Interviewer: The target is thiosulfate sulfurtransferase from Halalkalibacter wakoensis, possibly just one domain of it, and the binder is a 65-residue miniprotein. The two sequences are:
Target: MIGEKDIVIFDVRSPEEYKGEKILAKRGGHIPSAVNLEWNRVLEKEIPIYKPAEEIDLLLKKAGVTRDKRVVVYCHKAMRASHMYVTLRLMGFENLTVYEGSWIEWGNDPHTPVTNPS
Starting design: QKKIKLTKEDLKAIKRFAKFHGKFYGFDPEKFEKKLIEIFKNSFEGEIAEKINKLFKDSYYNLYQ

Predicted structure:
């Protein structure tokens, strides 16, 4: 087996979008194997500053997002994903990219695989 | 201490971050983007999160106070 880096596909849409309960493309659900943490979970609610770094790390680890993996971030149209990309860079992640097509591309392409828990 | 080296991908994401975050919370998008980019370019790595939080607070209070 050739040494292949572990990849985590990171969906930063709402849980409802991820679960296929809110459908904003032809198909609902998420990219197979994608993990989910909504983009604004890293911010405080009243005044939207960043939560403490330790709390953000715990949220990411619980979701399965760790620094030893290549992280591919997506949302609906790459905007929320870019917000999380910046957060991850601040947290010291380096092996990062945004899937620019995001769900608007993936969910509208009849040939891509989809996981739809609903 | 060292300054962060920004890639083209980083800058693209930072600009989108500024636009999306500003639009979502009602901040002035041009002013917010300029300040955010300046923080990333001119700050030591360990200072960036604190300066961003101050920018978020200042931007929020400018809307409501």
């Amino acid at each position: 087996m050739i040494g292949e880096k572990d990849i985590v596909i990171f969906d930063v849409r709402s849980p409802e979008e991820y679960k296929g309960e809110k459908i904003l493309a032809k198909r609902g659900g998420h990219i197979p194997s994608a993990v989910n943490l909504e983009w604004n979970r890293v911010l405080e609610k009243e005044i939207p500053i960043y939560k403490p770094a330790e709390e953000i790390d715990l949220l990411l680890k619980k979701a399965g997002v760790t620094r030893d993996k290549r992280v591919v971030v997506y949302c609906h149209k790459a905007m929320r994903a870019s917000h999380m990309y910046v957060t991850l860079r601040l947290m010291g992640f380096e092996n990062l990219t945004v899937y620019e097509g995001s769900w608007i591309e993936w969910g509208n392409d009849p040939h891509t695989p989809v996981t739809n828990p609903s | 201490q060292k300054k962060i080296k920004l890639t083209k991908e980083d800058l693209k994401a930072i600009k989108r971050f500024a636009k999306f975050h500003g639009k979502f919370y009602g901040f002035d998008p041009e002013k917010f983007e300029k300040k955010l980019i300046e923080i990333f370019k001119n700050s030591f790595e360990g200072e960036i999160a604190e300066k961003i939080n101050k920018l978020f607070k200042d931007s929020y209070y400018n809307l409501y106070q």
How does the starting design sit?

Designer: Nobody has measured binding here; the structures and the effects we discuss all come from a structure prediction model. In the modelled complex, binder helix 1 lies against target helices. Its Phe17 packs on His83 and Val86, Phe20 and Phe24 reach Trp39, Asp10 pairs with Arg89, and Lys12 and Arg16 pair with Glu100. Helix 2 adds Phe40, on Val86 and Leu90. Helix 3 covers a target loop, with Asn53, Phe56 and Tyr60 along the stretch from Glu46 to Tyr50.

Interviewer: The first variant is F17Y/F40D/F56V/Y60I. What do the old residues do?

Designer: All four are aromatic. Phe17 and Phe40 share Val86, Phe56 packs on Pro48, Ile49 and Tyr50, and Tyr60 packs on Ile47 and Pro48 while hydrogen-bonding to the backbone of Glu46.

Interviewer: And the effect?

Designer: The modelled interaction gets much weaker, so the starting design remains the parent. Tyr17 gains a hydrogen bond to target Tyr50, but Asp40, Val56 and Ile60 hold no steady contact. Losing that much greasy surface probably matters, though the four mutations can't be separated.

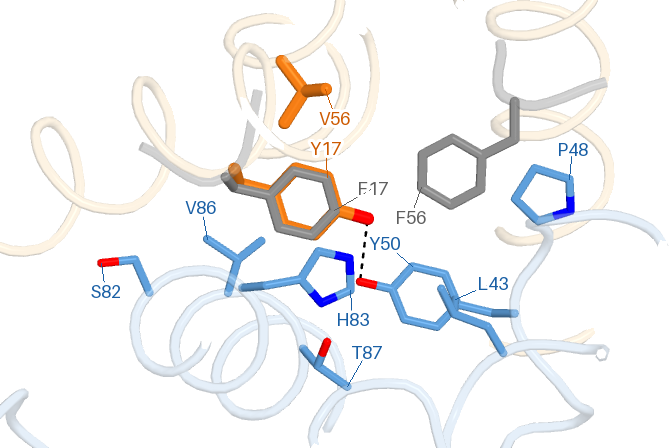
F17Y and F56V in close-up, with the old side chains gray, the new ones orange and target residues including Tyr50, His83 and Val86 blue. Throughout, dashed lines are the polar contacts of just the one model drawn; the text goes by what most predictions agree on, which may be fewer bonds.

Interviewer: Next is A49R, alone. What does Ala49 touch?

Designer: Nothing steadily, although it sits on helix 3 facing the target. The mutation is expected to enhance affinity, and A49R becomes the parent. Arg49 packs on Tyr50, Pro52, Ala53 and Leu90, and its side chain hydrogen-bonds to the backbone of Lys51. A long side chain likely fills space that alanine leaves empty.

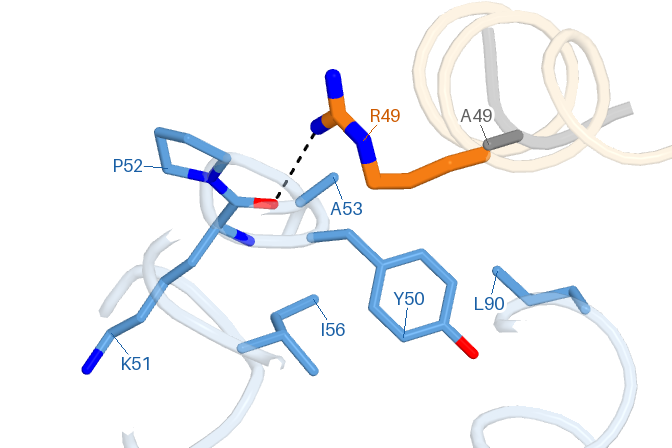
A49R beside target residues Tyr50, Lys51, Pro52, Ala53 and Leu90.

Interviewer: On that parent, I4T/R16K/F17Y/N53I?

Designer: Ile4 packs on Arg89. Arg16 packs on Met79 and Ser82 and forms a salt bridge with Glu100. Phe17 is on His83 and Val86, and Asn53 packs on Ile49 and Tyr50 and hydrogen-bonds to the backbone of Tyr50.

The combination is expected to hurt badly, and the parent stays. Lys16 keeps all of Arg16's contacts and Tyr17 again gains a bond to Tyr50, but Thr4 hardly meets Arg89 and Ile53 loses the hydrogen bond. Isoleucine's side chain can't hydrogen-bond, which may be part of the cost.

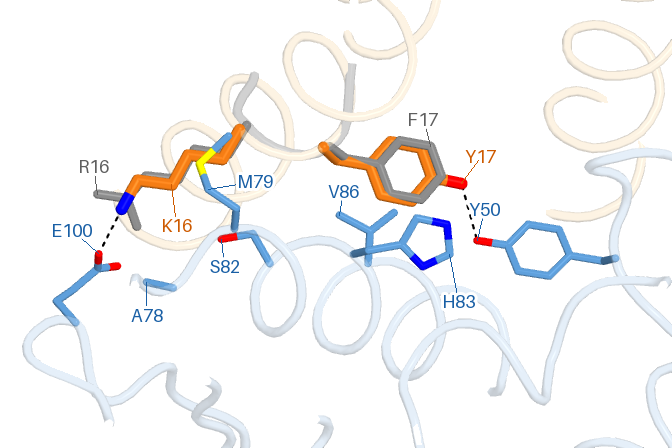
R16K and F17Y near target residues Tyr50, Met79, Ser82, His83, Val86 and Glu100.

Interviewer: What about E45I?

Designer: Glu45 packs on Gly92, with its negative charge close to that of target Glu94. Replacing it leaves the predicted affinity about where it was, and the parent is kept. Ile45 only grazes Leu90 and Gly92, so the relief from like charges may be offset by thin contact.

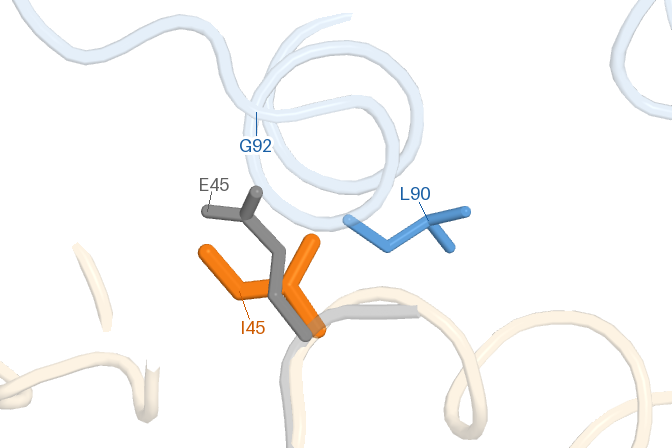
E45I with target residues Leu90 and Gly92.

Interviewer: Then D10E/R16I/F17Y/E45R.

Designer: Asp10 forms a salt bridge with Arg89 and a hydrogen bond to Tyr85. Arg16 has its salt bridge with Glu100, Phe17 its packing on His83 and Val86, and Glu45 its place on Gly92.

This variant is predicted to bind far more weakly, and the parent doesn't change. Glu10 keeps the salt bridge but not the bond to Tyr85, Ile16 keeps the packing but not the salt bridge, and Arg45 barely reaches Arg89. Uncharged isoleucine can't pair with Glu100, one plausible loss among several.

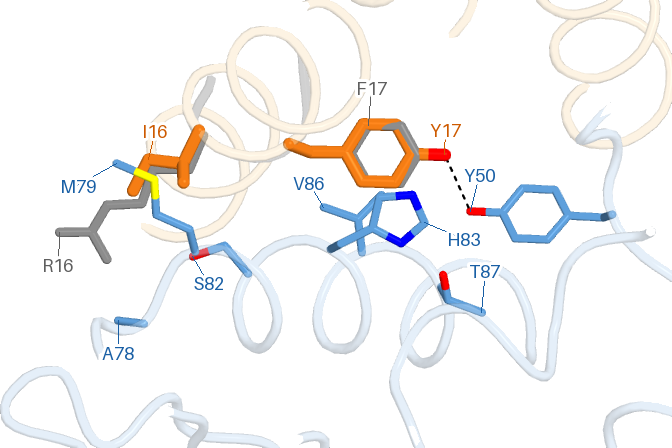
F17Y and R16I near target residues Tyr50, Met79, Ser82, His83 and Val86.

Interviewer: K5M is a single mutation near the binder's start. Does Lys5 use its side chain?

Designer: Not on the target: its only listed contact is a hydrogen bond from its backbone to Arg89. The modelled interaction holds level, and the parent stands. Met5 makes the same backbone bond, which fits a position where the side chain matters little.

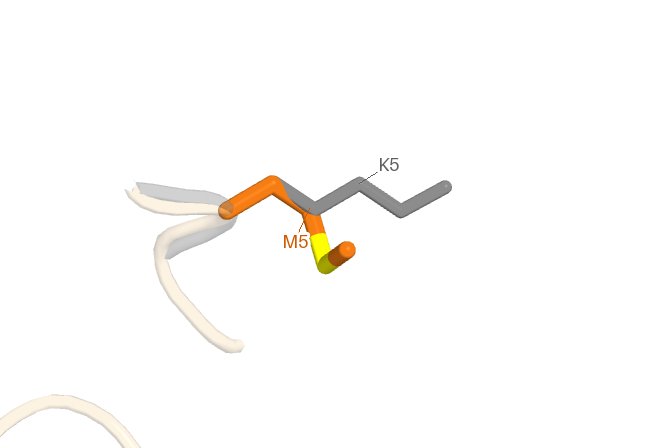
K5M in close-up, where no target residue is near enough to be drawn.

Interviewer: A13M/F40I/N53V/Y60T?

Designer: Ala13 packs on Tyr85, Phe40 on Val86 and Leu90, and Tyr60 on Ile47 and Pro48. Asn53 has its packing and its bond to the Tyr50 backbone.

The variant is expected to reduce affinity sharply, so it isn't carried forward. Met13 gains reach, touching Ser82, Tyr85 and Val98. Ile40 makes no steady contact, Val53 barely meets Tyr50, and Thr60 keeps only Pro48. The smaller side chains at 40 and 60 probably cover too little, but the contacts can't assign shares.

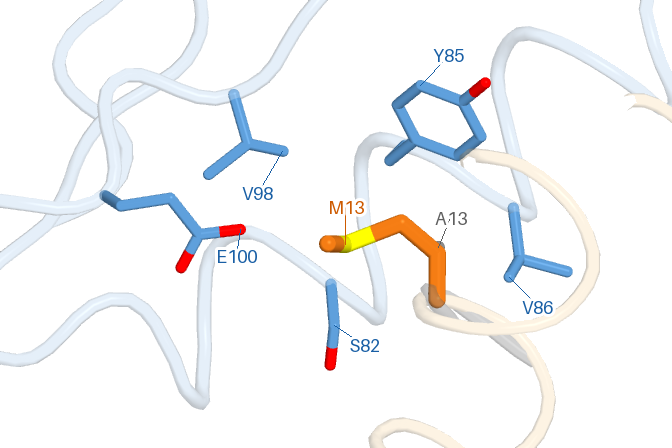
A13M near target residues Ser82, Tyr85, Val86 and Val98.

Interviewer: And I14T/R16N/K19R/Y60V?

Designer: Ile14 brushes Val86 and Lys19 brushes Met79. Arg16 holds Glu100, and Tyr60 packs on Ile47 and Pro48.

The modelled interaction weakens, plainly but not drastically, and the parent remains. Thr14 and Arg19 touch what their predecessors did. Asn16 swaps the salt bridge for a hydrogen bond to Ser82, and Val60 loses Ile47. Asparagine carries no charge to offer Glu100, a likely contributor.

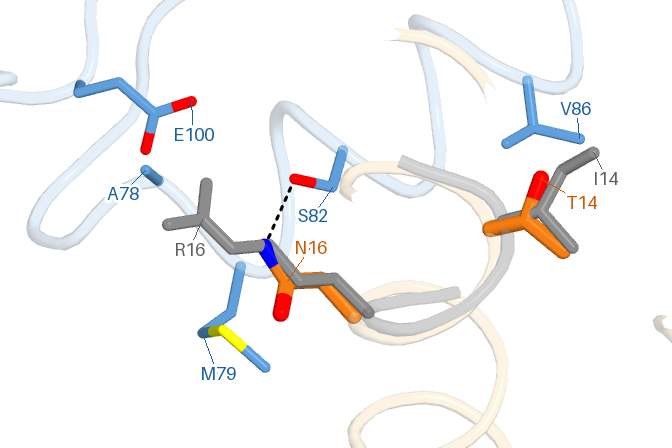
R16N and I14T near target residues Met79, Ser82, Val86 and Glu100.

Interviewer: E9Q, by itself?

Designer: Glu9 packs on Tyr85 and Thr97 and hydrogen-bonds to Thr97 and to the backbone of Val98. The mutation makes little predicted difference, and the parent is unchanged. Gln9 stays on Tyr85, now with a hydrogen bond to it, and makes another to the backbone of Leu96. One set of polar contacts seems to stand in for the other.

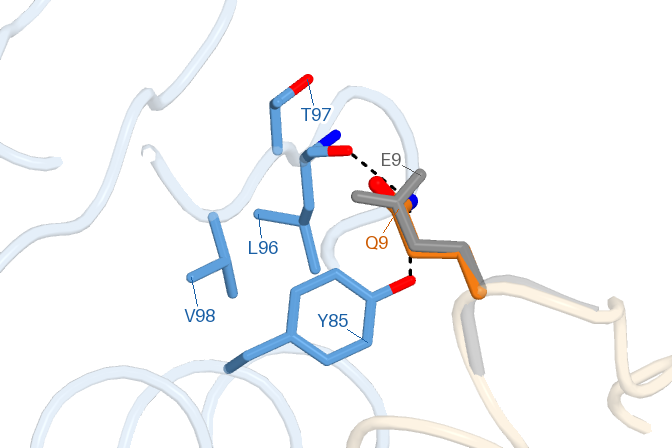
E9Q among target residues Tyr85, Leu96, Thr97 and Val98.

Interviewer: D10V/F20V/Y25L/N53V changes four contact residues at once.

Designer: It does. Asp10 has its salt bridge with Arg89, Phe20 packs on Trp39, Met79, Arg80 and His83, Tyr25 packs on Pro48, and Asn53 bonds to the Tyr50 backbone.

Even so, predicted affinity is roughly unchanged, and the parent stays. Val10 hardly touches Tyr85 or Arg89. Val20 loses only Arg80, Leu25 keeps Pro48, and Val53 keeps its packing without the hydrogen bond. The contacts don't explain why losing the salt bridge costs so little here; gains and losses may cancel.

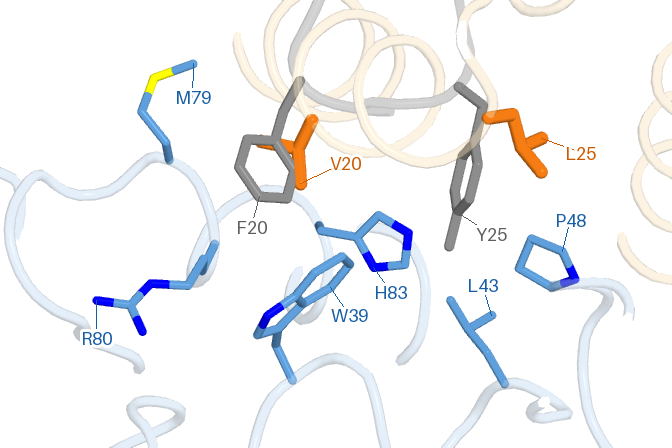
F20V and Y25L near target residues Trp39, Leu43, Pro48, Met79 and His83.

Interviewer: Back to position 49, with R49K.

Designer: Arg49 packs on Tyr50, Pro52, Ala53 and Leu90 and bonds to the Lys51 backbone. Lysine is expected to do about equally well, so arginine stays in the parent. Lys49 gives up only Pro52, as might be expected of another long, positive side chain.

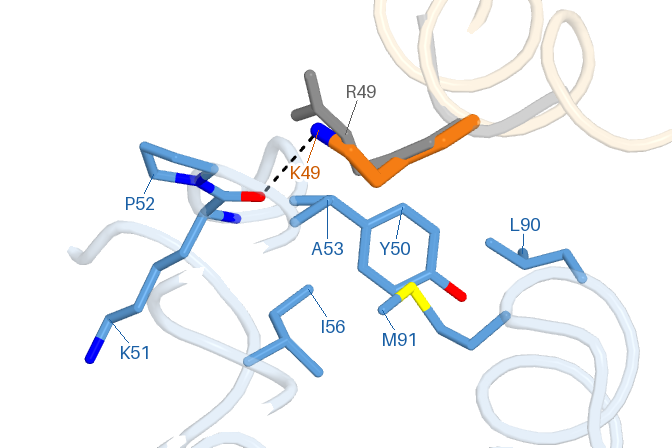
R49K near target residues Tyr50, Lys51, Pro52, Ala53 and Leu90.

Interviewer: E9K/F20L/F56I/Y60W?

Designer: Glu9 contacts Tyr85, Thr97 and Val98. Phe20 sits among Trp39, Met79, Arg80 and His83, Phe56 is on Ile49 and Tyr50, and Tyr60 is on Ile47 and Pro48.

The four together are expected to help, and this variant becomes the parent. Lys9 keeps only Tyr85, while Leu20 keeps every contact of Phe20. Ile56 trades Tyr50 for Pro48, and Trp60 adds Glu46 to its predecessor's contacts. The larger aromatic surface at 60 is a reasonable suspect, but nothing isolates it.

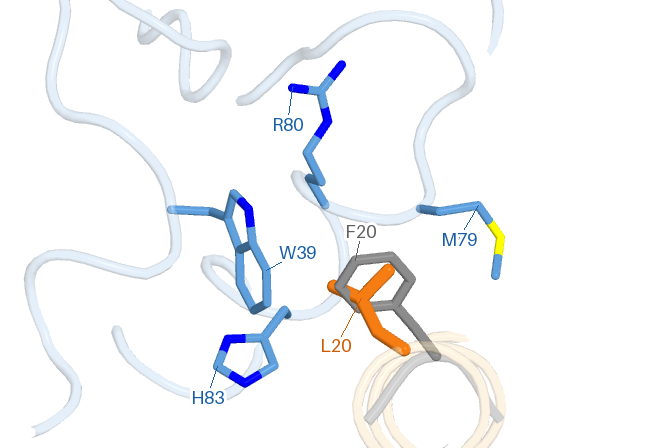
F20L among target residues Trp39, Met79, Arg80 and His83.

Interviewer: On the new parent, K9E/D10R/R49E/W60R.

Designer: Lys9 packs on Tyr85, and Asp10 pairs with Arg89. Arg49 packs on Tyr50 and Ala53 and bonds to the Lys51 backbone, and Trp60 covers Glu46, Ile47 and Pro48.

The predicted interaction weakens severely, and the parent is retained. The model no longer places the binder reliably, so there are no new contacts to read. Arg10 would bring a positive charge towards Arg89, which may contribute.

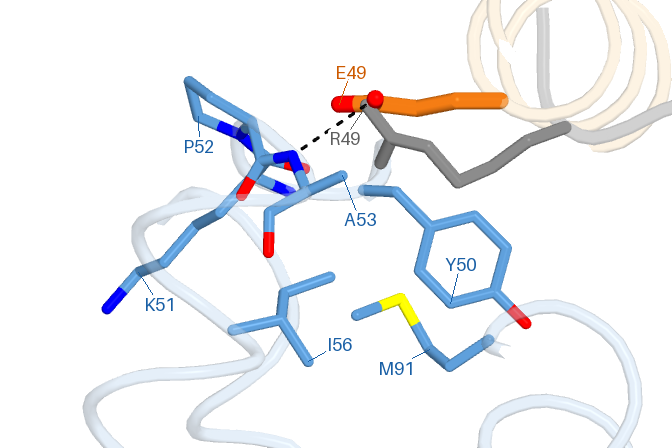
R49E at the site of target residues Tyr50, Lys51, Pro52 and Ala53.

Interviewer: Y25I?

Designer: Tyr25 packs on Leu43 and Pro48. Its replacement is predicted to be neutral, leaving the parent as it is. Ile25 loses Leu43 but holds Pro48, so a greasy side chain without a ring appears to be enough.

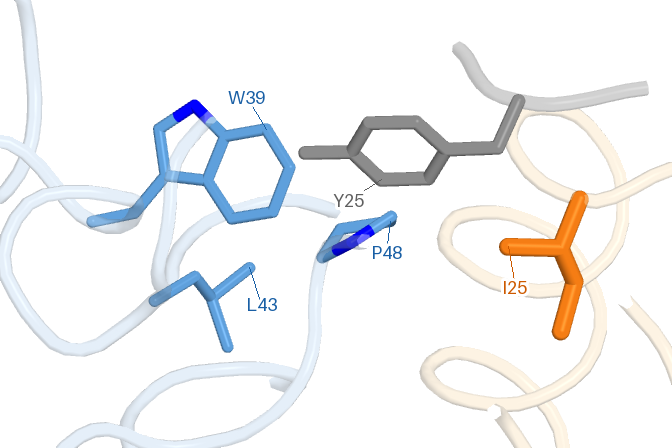
Y25I near target residues Trp39, Leu43 and Pro48.

Interviewer: And R49W, which removes the charge?

Designer: It also removes Arg49's bond to the Lys51 backbone. Predicted affinity barely moves, and the parent keeps its arginine. Trp49 packs on Tyr50, Ala53, Ile56, Leu90 and Met91, so broad aromatic packing may make up for the lost polar contact.

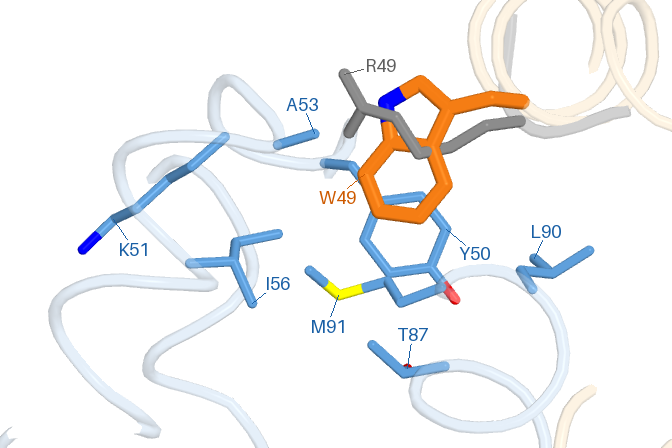
R49W among target residues Tyr50, Ala53, Ile56, Leu90 and Met91.

Interviewer: Then F24V.

Designer: Phe24 packs on Trp39. The modelled interaction is essentially the same after the change, and the parent stays in place. Val24 still packs on Trp39, so the smaller greasy side chain seems sufficient.

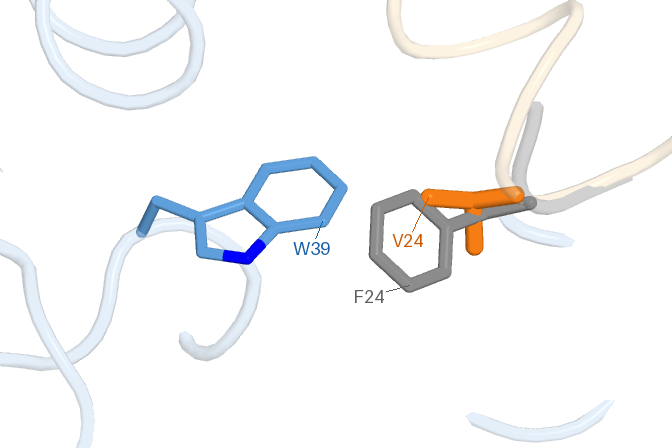
F24V beside target residue Trp39.

Interviewer: Which design ends up on top?

Designer: The E9K/F20L/F56I/Y60W variant, which also carries A49R. Its predicted interaction is far stronger than the starting design's.
Final design: QKKIKLTKKDLKAIKRFAKLHGKFYGFDPEKFEKKLIEIFKNSFEGEIREKINKLIKDSWYNLYQ

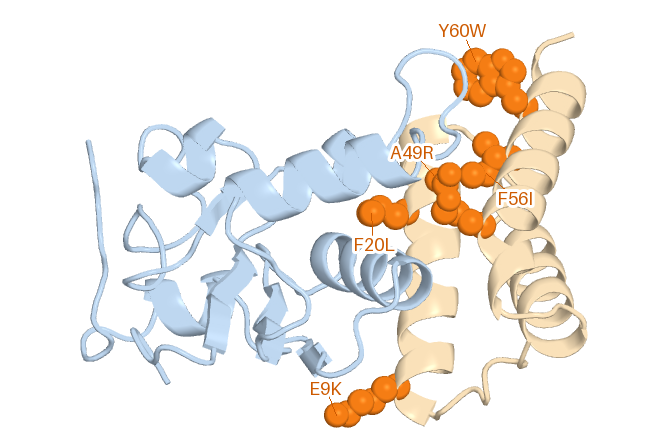
The whole final complex, with the target pale blue, the binder pale orange and the side chains that differ from the start shown as orange spheres.

Interviewer: So what does this target want from a binder?

Designer: The clearest lesson is position 49. The predictions favor a long side chain there, over Tyr50 and Ala53: arginine beats alanine on its own, and lysine and tryptophan match arginine. Glutamate appears only in a combination that fails badly in the model.

At 60, against Ile47 and Pro48, they lean towards a large aromatic. Tryptophan is in an improved combination, while isoleucine, threonine, valine and arginine all sit in weakened ones. Phe40, facing Leu90, also looks worth keeping, since aspartate and isoleucine both lose contact there. Phe17 is best left alone: tyrosine gains a hydrogen bond, yet all three combinations containing it fall sharply. None of these three positions is tested alone.

Near Trp39 and Pro48, positions 20, 24 and 25 need something greasy but tolerate different shapes. Arg16, facing Glu100, is a cautious keep, because every combination that changes it weakens, even with lysine preserving the salt bridge. Asp10 and Asn53 are less clear, as one combination loses the polar contacts of both at no predicted cost.

What to avoid, on these predictions, is stripping several greasy contacts at once, or putting a positive charge at position 10, opposite Arg89.